# An antibody Fv against a KaiB domain-containing protein

The target is a KaiB domain-containing protein from Vulcanisaeta.

Target sequence: MAKIMIIITSKWDYLKDQLDALCTQVLKAGINCEIKSYDEPEAMKFIIRYGINNGMVRIPQIYIIDNDKVRQVKYRVTNDLKLVIDDFNNPNQ

Starting Fv, numbered sequentially along each chain: VH: QVQLVQSGAEVKKPGSSVKVSCKASGGTSDKYLVNWVRQAPGQGLEWMGGIIPFFDYTNYAQKFQGRVTITADKSTSTAYMELSSLRSEDTAVYYCARQPLFVPPGGKLKAVWGQGTTVTVSS VL: QSVLTQPPSASGTPGQRVTISCSGSSSIMGRSGVNWYQQLPGTAPKLLIYDDDDRASGVPDRFSGSKSGTSASLAISGLQSEDEADYYCAANVGDDHPQVFGGGIKLTVL

In silico complex, binder last:
Amino acid sequence: MAKIMIIITSKWDYLKDQLDALCTQVLKAGINCEIKSYDEPEAMKFIIRYGINNGMVRIPQIYIIDNDKVRQVKYRVTNDLKLVIDDFNNPNQ
Amino acid sequence: QVQLVQSGAEVKKPGSSVKVSCKASGGTSDKYLVNWVRQAPGQGLEWMGGIIPFFDYTNYAQKFQGRVTITADKSTSTAYMELSSLRSEDTAVYYCARQPLFVPPGGKLKAVWGQGTTVTVSS
Amino acid sequence: QSVLTQPPSASGTPGQRVTISCSGSSSIMGRSGVNWYQQLPGTAPKLLIYDDDDRASGVPDRFSGSKSGTSASLAISGLQSEDEADYYCAANVGDDHPQVFGGGIKLTVL
């Protein structure tokens, strides 16, 4: 079963171009990628199940689904608004 | 900027119900979370439940399942917590806390707490 | 049964750096961000730190959070007498994200 990346974002997300680029990058690595808006019904169900943290919903949210196992990809944003993916989610492990 | 004002103190008999309100002023978003947290005298904080009106989502602590009902009225920006079948151990200060649902990258969360509502349960 | 464990008390002197701890199971600490709350005597709680290490709006940078393994920490540098308060950690536990608070820790400034 192929891995799928799910990116949940919004039209007001200033990181949108970088999320599109991430999606393109993982497609080259053989990982399917879908970008959804937080207000779509499927995305809302995903957020309720996985994406509430101490009563907060961060945008964007990035998930990898692998053989029905869902894990959330952690990221940080630099002072110049660059998206950086944390190493613990490195696909080379 | 956003302020929360809770309803006033209540004295209740065992077996009755209490409904505490939490009205927000200064907010314009319909995308928020409200948590309800209580604190018995000399004790720590205890989460009771929360509501996210935009998702039509309510969640309750297992301890209060069946006795607590949390609702929100978007038109008045007011959240409510109703606790039924009151006992003396329900004597506590009840707080509401409200925060934006979404925290964009680089943003800082602003969480606001109400002043607390003292509920005393005694015969 | 406390799901999040905090020592009951801690102390420090003005100007000192104090670290306050909170521990939980790996399933909680690996899955959930940790929030920190300050409660001054006779007042409502105030959010200090959310999602392990992000400061809430208006919180001075002498407050910092971290998490490693099954332990989360709140550090207060340049300790001031106004920091004498109860401090609570909080996290989500289980499905559907129910929240739990630690038992709280009373910080005394000597």

Every structure and every effect on binding described here is computed, and none has been measured.

## Around the target's Tyr38, Ile48 and Asn54

Methionine in place of heavy Phe102 is predicted to leave binding about the same as in the starting design, which remains the current lead. The phenylalanine rests against the target's Tyr38, Val57 and Ile59, and methionine reaches the same residues. This hydrophobic patch apparently accepts a flexible side chain as readily as a ring.

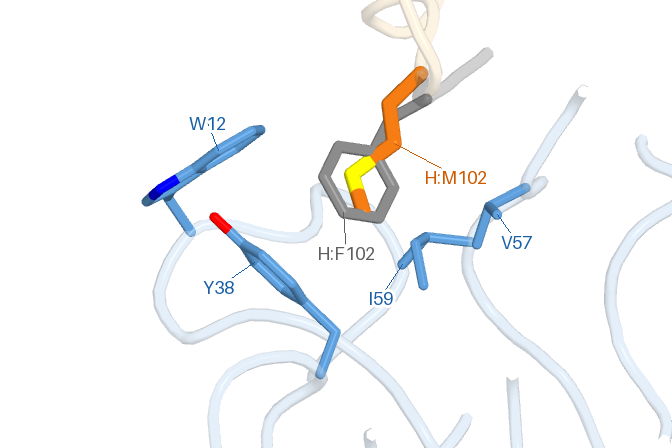
Methionine (orange) in place of heavy Phe102 (gray), with target Trp12, Tyr38, Val57 and Ile59 in blue. Here and below, any dashes link polar atoms that lie close in one sampled model; the discussion ignores those that don't recur across predictions.

With tyrosine in place of light Val34, predicted binding hardly moves. Either side chain only grazes target Asn54, so the larger ring adds little to the interface. Light Gln99 loses its hydrogen bond to that asparagine without evident cost. The current lead keeps valine.

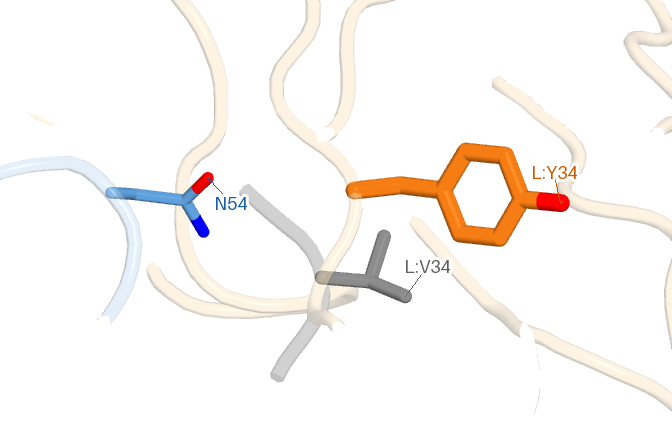
Tyrosine in place of light Val34, beside target Asn54.

Phenylalanine in place of heavy Tyr57 makes no appreciable difference to predicted binding and is not kept. The ring still lies against target Ile48 without its hydroxyl. Elsewhere, hydrogen bonds disappear from heavy Gln99 to the target's Gly55 backbone and from light Asn35 to target Asn54, and light His97 stops leaning on target Arg49. These losses appear tolerable here.

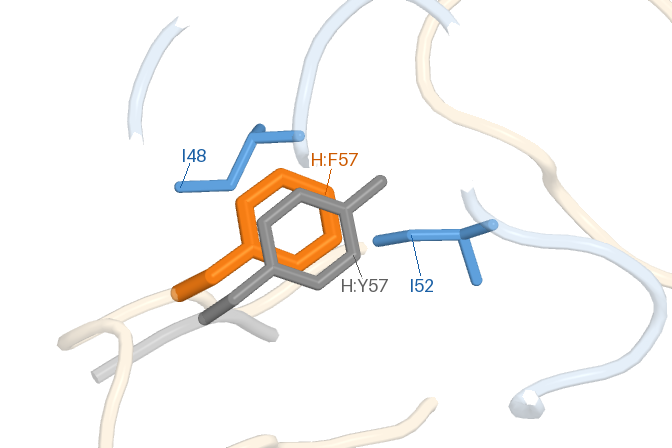
Phenylalanine in place of heavy Tyr57, with target Ile48 and Ile52.

Isoleucine in place of heavy Phe102 is predicted to be neutral for binding. Like methionine, it preserves the contacts with target Tyr38, Val57 and Ile59. Further along the loop, heavy Val103 gains a main-chain hydrogen bond with target Ile59 and heavy Pro105 meets target Asp13, while light His97 again loses its packing against target Arg49. These shifts bring no net advantage, and phenylalanine stays.

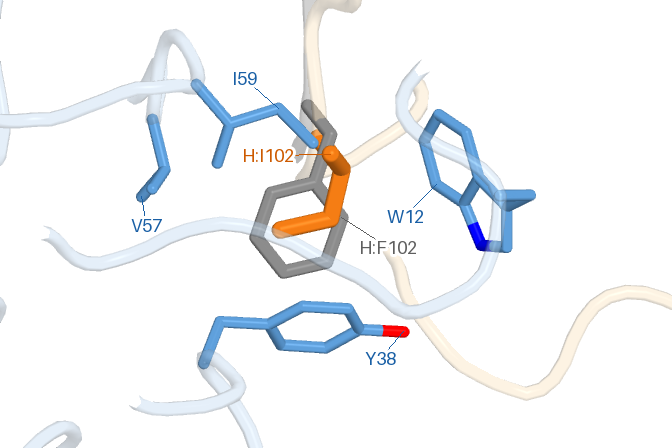
Isoleucine in place of heavy Phe102, among target Trp12, Tyr38, Val57 and Ile59.

## The target loop from Asn53 to Ile59

Tyrosine in place of heavy Leu33 is predicted to improve binding greatly, and this variant becomes the current lead. Both residues sit against target Gly55. Glycine has no side chain and leaves its backbone exposed, so a flat ring may cover it better than branched leucine does.

Other contacts adjust too: heavy Ile52 now meets the target's Ile52 and light Asn92 settles against target Asn54, while light His97 gives up its packing with target Arg49. A closer fit around the loop is a plausible explanation, although the contacts alone do not account for the size of the gain.

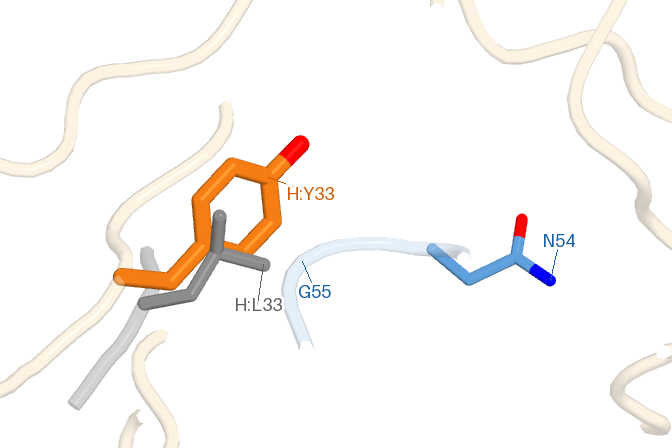
Tyrosine in place of heavy Leu33, with target Asn54 and Gly55.

Asparagine in place of light Asp51 is predicted to impair binding, so the current lead stands. The aspartate forms a salt bridge with target Arg58, hydrogen bonds to target Asn53 and touches target Met56. Asparagine is nearly the same size but uncharged, and it retains only a glancing contact with Asn53. A new contact between heavy Leu109 and target Met56 does not compensate. The negative charge probably both attracts the arginine and holds the side chain in position for its other partners.

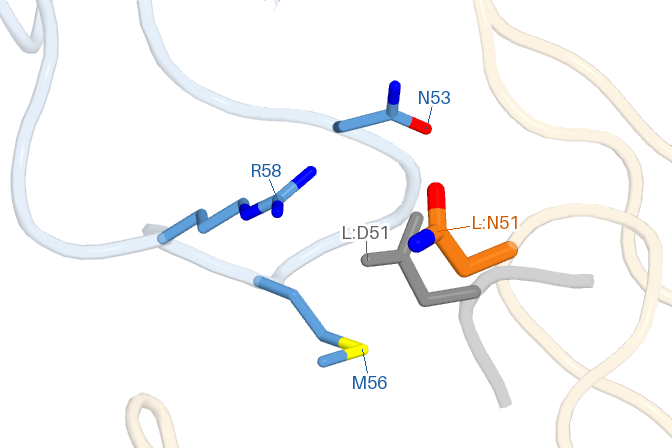
Asparagine in place of light Asp51, with target Asn53, Met56 and Arg58.

Putting glutamine in place of heavy Phe102 is predicted to impair binding, and the substitution is dropped. Glutamine hydrogen bonds to target Ser10 and leaves the target's Tyr38, Val57 and Ile59. Heavy Leu101 loses its main-chain bond with target Val57, heavy Gln99 loses its bond to the target's Asn54 backbone, and heavy Ile52 parts from target Ile52.

New contacts from heavy Tyr33 to target Ile52 and Met56, and a bond from heavy Asn35 to the target's Gly55 backbone, do not make up the difference. Since methionine and isoleucine are tolerated in the starting design, position 102 seems to need hydrophobic character more than a particular shape.

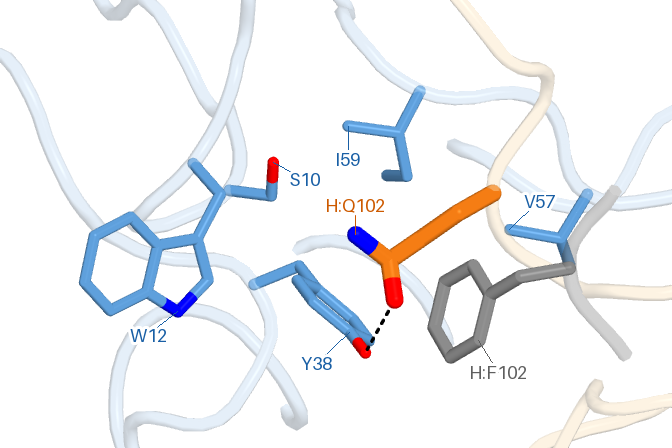
Glutamine in place of heavy Phe102, with target Ser10, Trp12, Tyr38, Val57 and Ile59.

Threonine in place of heavy Pro100 is predicted to improve binding, and it joins heavy Tyr33 in the current lead. Neither proline nor threonine does more than brush target Gly55. The differences lie further along CDR-H3, where heavy Val103 gains main-chain hydrogen bonds with target Val57 and Ile59, and heavy Pro105 reaches target Asp13.

Proline restricts backbone geometry, so replacing it may let the loop align with the target's main chain. The Ile59 bond and Asp13 contact also appear in the neutral variant with isoleucine at heavy position 102, so they may not suffice without the Val57 bond.

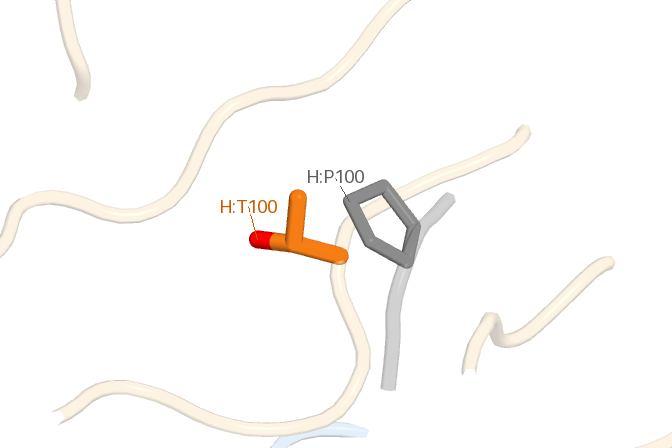
Threonine in place of heavy Pro100, with no target residue near enough to be drawn.

## The target's Ile48 to Asn54

Tyrosine in place of light His97 leaves predicted binding level with the current lead and is not carried forward. Histidine hydrogen bonds to the backbone of target Ile48 and Ile52 and rests on the latter. Tyrosine bonds to the target backbone from Ile48 through Gly51 and lies against its Ile48, Tyr50 and Ile52, while heavy Tyr57 loses touch with target Ile52. A wider footprint does not guarantee a gain, perhaps because exposed backbone groups are already well satisfied by water.

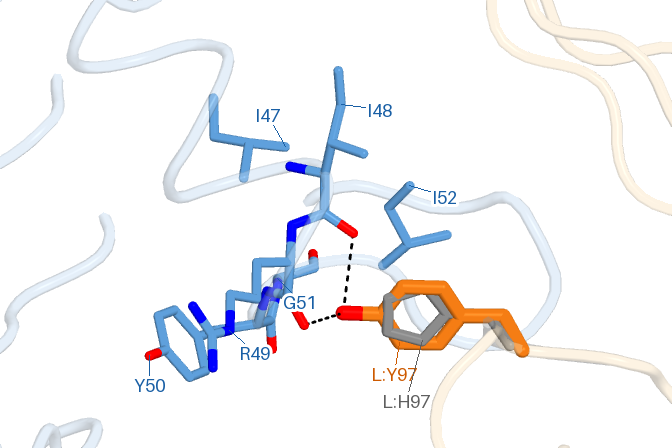
Tyrosine in place of light His97, along target Ile47 to Ile52.

For threonine in place of light Ala90, the prediction is essentially unchanged binding. Both residues sit at the margin of target Asn54, and light Gln99 trades its hydrogen bond to that residue for a simple packing contact. The added hydroxyl finds no partner on the target, and alanine is retained.

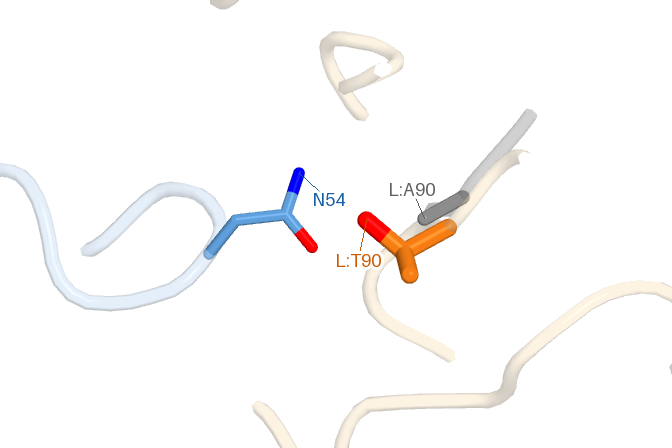
Threonine in place of light Ala90, near target Asn54.

A variant with leucine in place of heavy Tyr57 is predicted to bind about as well as the current lead, which keeps tyrosine. Leucine holds the contact with target Ile48 but no longer reaches target Ile52, and the backbone of light Asn92 loses a hydrogen bond to target Asn54. Tyrosine, phenylalanine and leucine all cover Ile48, suggesting that nonpolar surface is enough here.

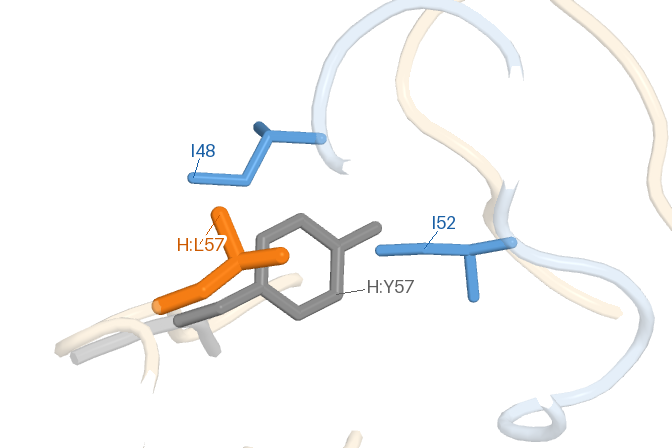
Leucine in place of heavy Tyr57, with target Ile48 and Ile52.

Leucine in place of light Gly33 is predicted to impair binding and is set aside. The glycine backbone hydrogen bonds to target Asn53 and Asn54. Leucine keeps the Asn54 bond but replaces the other with nonpolar contact against Asn53, and a new bond from light Asn35 to target Asn54 does not offset the change. Glycine probably gives these polar side chains room to approach the binder's main chain.

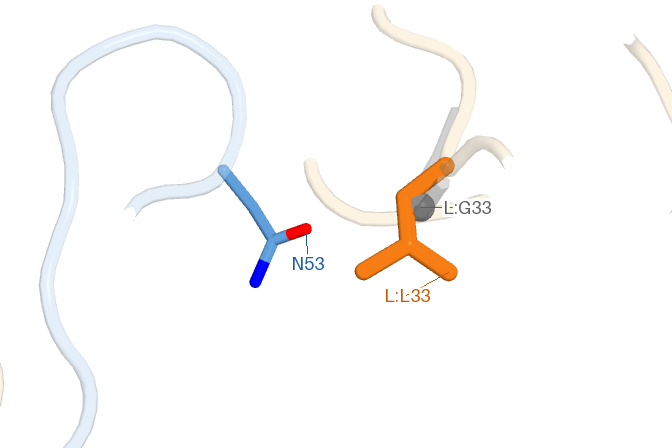
Leucine in place of light Gly33, beside target Asn53.

Asparagine in place of light Ser32 has little predicted effect on binding. In the current lead, serine only skims target Asn53 and Asn54, and asparagine skims Asn53 alone. Light Asn35 again gains a hydrogen bond to target Asn54, with no evident benefit. The position looks peripheral, and serine stays.

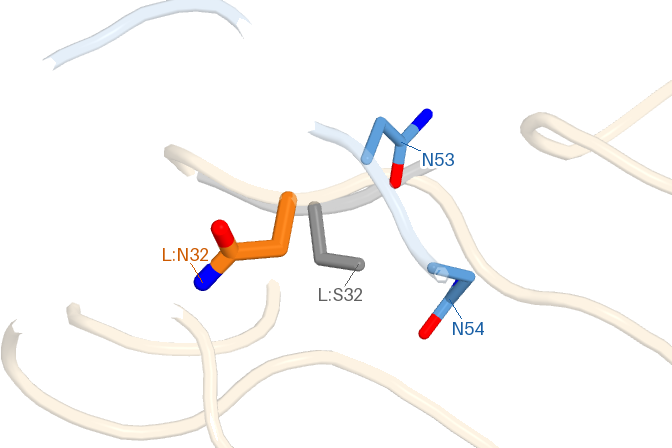
Asparagine in place of light Ser32, near target Asn53 and Asn54.

## CDR-H2 and CDR-H3

With leucine in place of heavy Phe55, binding is predicted to hold steady. Phenylalanine spans Met44, Ile47 and Ile48 on a target helix and also reaches target Val57. The smaller leucine keeps only Met44 and Ile48, which suggests that partial coverage of this hydrophobic surface is sufficient. The current lead is unchanged.

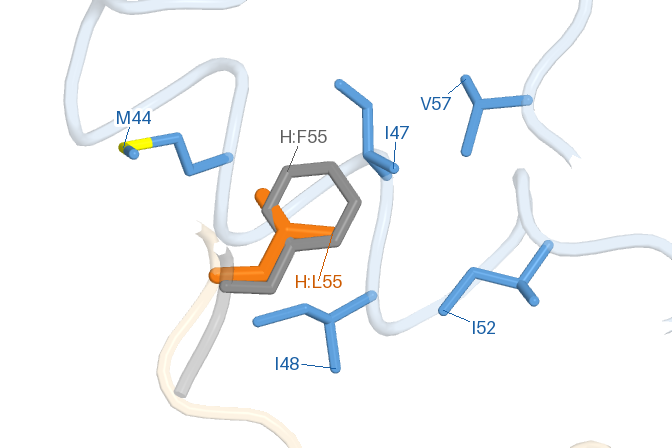
Leucine in place of heavy Phe55, with target Met44, Ile47, Ile48, Ile52 and Val57.

Leucine in place of heavy Gln99 is predicted to impair binding severely, so glutamine stays. Its amide hydrogen bonds to the backbone of target Asn54 and Gly55, whereas leucine can only lean on target Met56. Heavy Val103 also loses its main-chain bond with target Val57, light Gly33 loses its bond to target Asn53, and heavy Pro105 moves from target Asp13 to Tyr14.

New bonds from light Asn92 and light Gln99 to the target backbone, at Ile52 and Asn54 respectively, do not rescue the variant. Leucine probably leaves polar backbone groups unpaired and unsettles the surrounding loop. The Gly55 bond is lost harmlessly in the variant with phenylalanine at heavy position 57, so the penalty likely reflects this wider disruption.

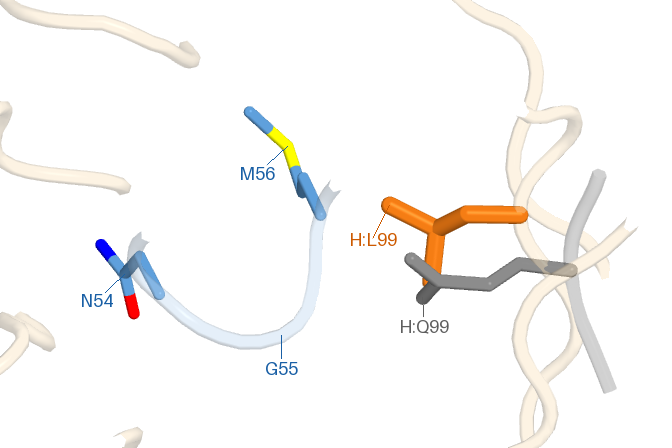
Leucine in place of heavy Gln99, with target Asn54, Gly55 and Met56.

Methionine in place of heavy Phe54 is predicted neither to improve nor to impair binding, and it is not adopted. Both side chains lie against target Tyr38 and Asp39, and heavy Pro104 picks up a contact with target Ile59. As at heavy position 102, methionine seems able to stand in for a ring.

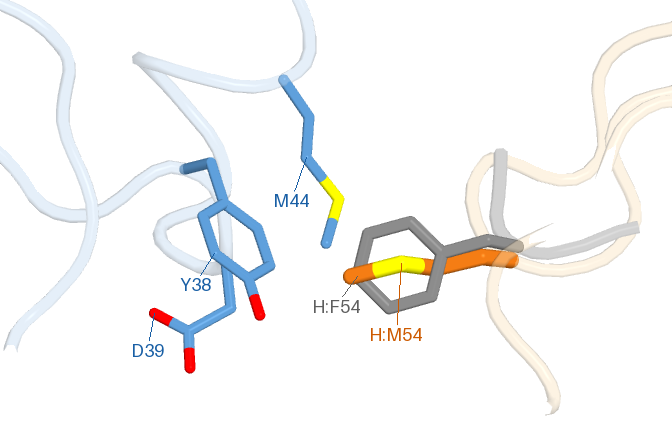
Methionine in place of heavy Phe54, with target Tyr38, Asp39 and Met44.

Asparagine in place of heavy Ile52 is predicted to impair binding. The isoleucine makes a hydrophobic contact with the target's own Ile52, which the polar asparagine scarcely reaches. Light Asn35 gains a hydrogen bond to target Asn54 and light Gln99 presses against the same residue, but the lost nonpolar contact appears to matter more. The current lead retains isoleucine.

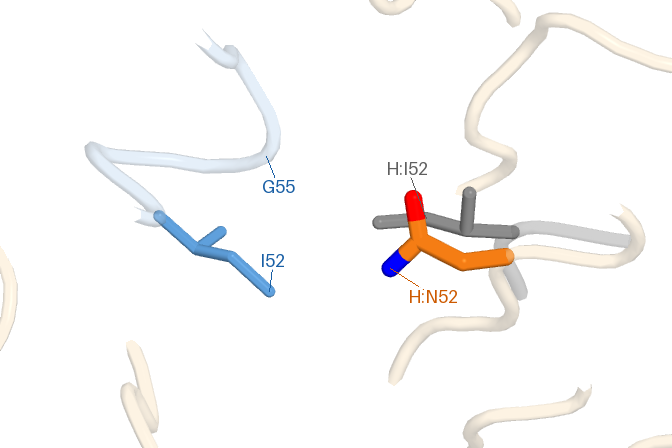
Asparagine in place of heavy Ile52, with target Ile52 and Gly55.

Methionine in place of heavy Val103 gives much the same predicted binding and is not taken up. It keeps the contact with target Met56 and the main-chain bonds with target Val57 and Ile59, and extends to target Arg58. Heavy Pro105 exchanges target Asp13 for Val77, and the light Asn92 backbone loses a bond to target Asn54. Position 103 probably contributes largely through its main chain, which both residues supply.

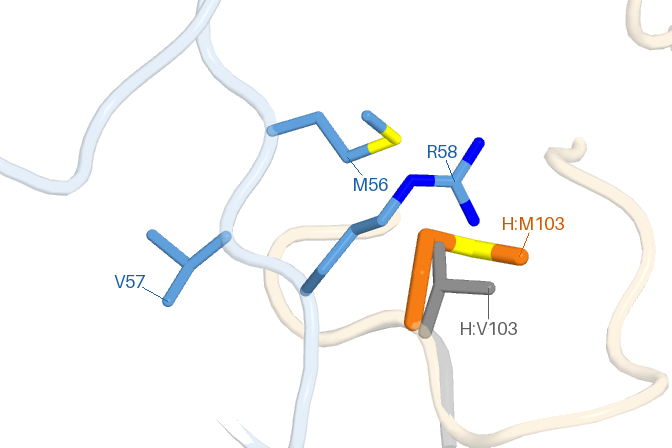
Methionine in place of heavy Val103, with target Met56, Val57 and Arg58.

## The interface as a whole

The best design of the series carries tyrosine in place of heavy Leu33 and threonine in place of heavy Pro100, with the light chain unchanged. Together these substitutions are predicted to improve binding greatly over the start.

Final Fv: VH: QVQLVQSGAEVKKPGSSVKVSCKASGGTSDKYYVNWVRQAPGQGLEWMGGIIPFFDYTNYAQKFQGRVTITADKSTSTAYMELSSLRSEDTAVYYCARQTLFVPPGGKLKAVWGQGTTVTVSS VL: QSVLTQPPSASGTPGQRVTISCSGSSSIMGRSGVNWYQQLPGTAPKLLIYDDDDRASGVPDRFSGSKSGTSASLAISGLQSEDEADYYCAANVGDDHPQVFGGGIKLTVL

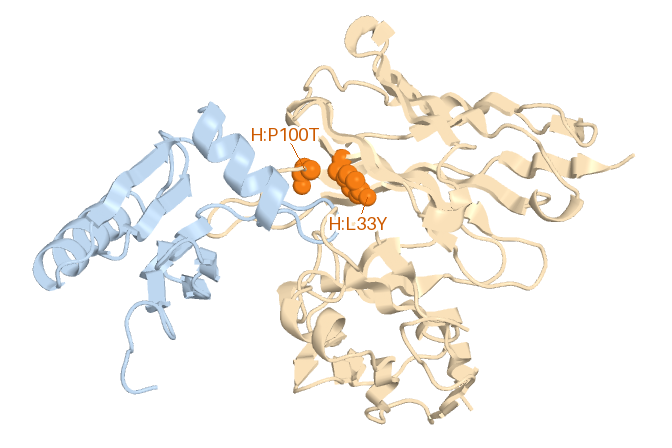
The final complex, with the target in pale blue, the binder in pale orange, and heavy Tyr33 and Thr100 as orange spheres.

The predictions favor a binder that grips the target loop from Ile52 to Ile59 with both chains. On the polar side, they favor glutamine at heavy 99 for the target's Asn54 and Gly55 backbone, a negative charge at light 51 to join light Asp54 at target Arg58, and glycine at light 33 beside target Asn53. Threonine is preferred to proline at heavy 100, probably because it helps CDR-H3 pair with the target's main chain.

On the nonpolar side, they favor tyrosine at heavy 33 over target Gly55, isoleucine at heavy 52 against target Ile52, and a hydrophobic side chain at heavy 102 for target Tyr38, Val57 and Ile59. Heavy 54, 55, 57 and 103 accept the other nonpolar residues tried, and the substitutions at light 32, 34, 90 and 97 make little difference. The changes to avoid, by these predictions, are polar amides at heavy 52 or 102, a nonpolar side chain at heavy 99, bulk at light 33 and loss of the charge at light 51.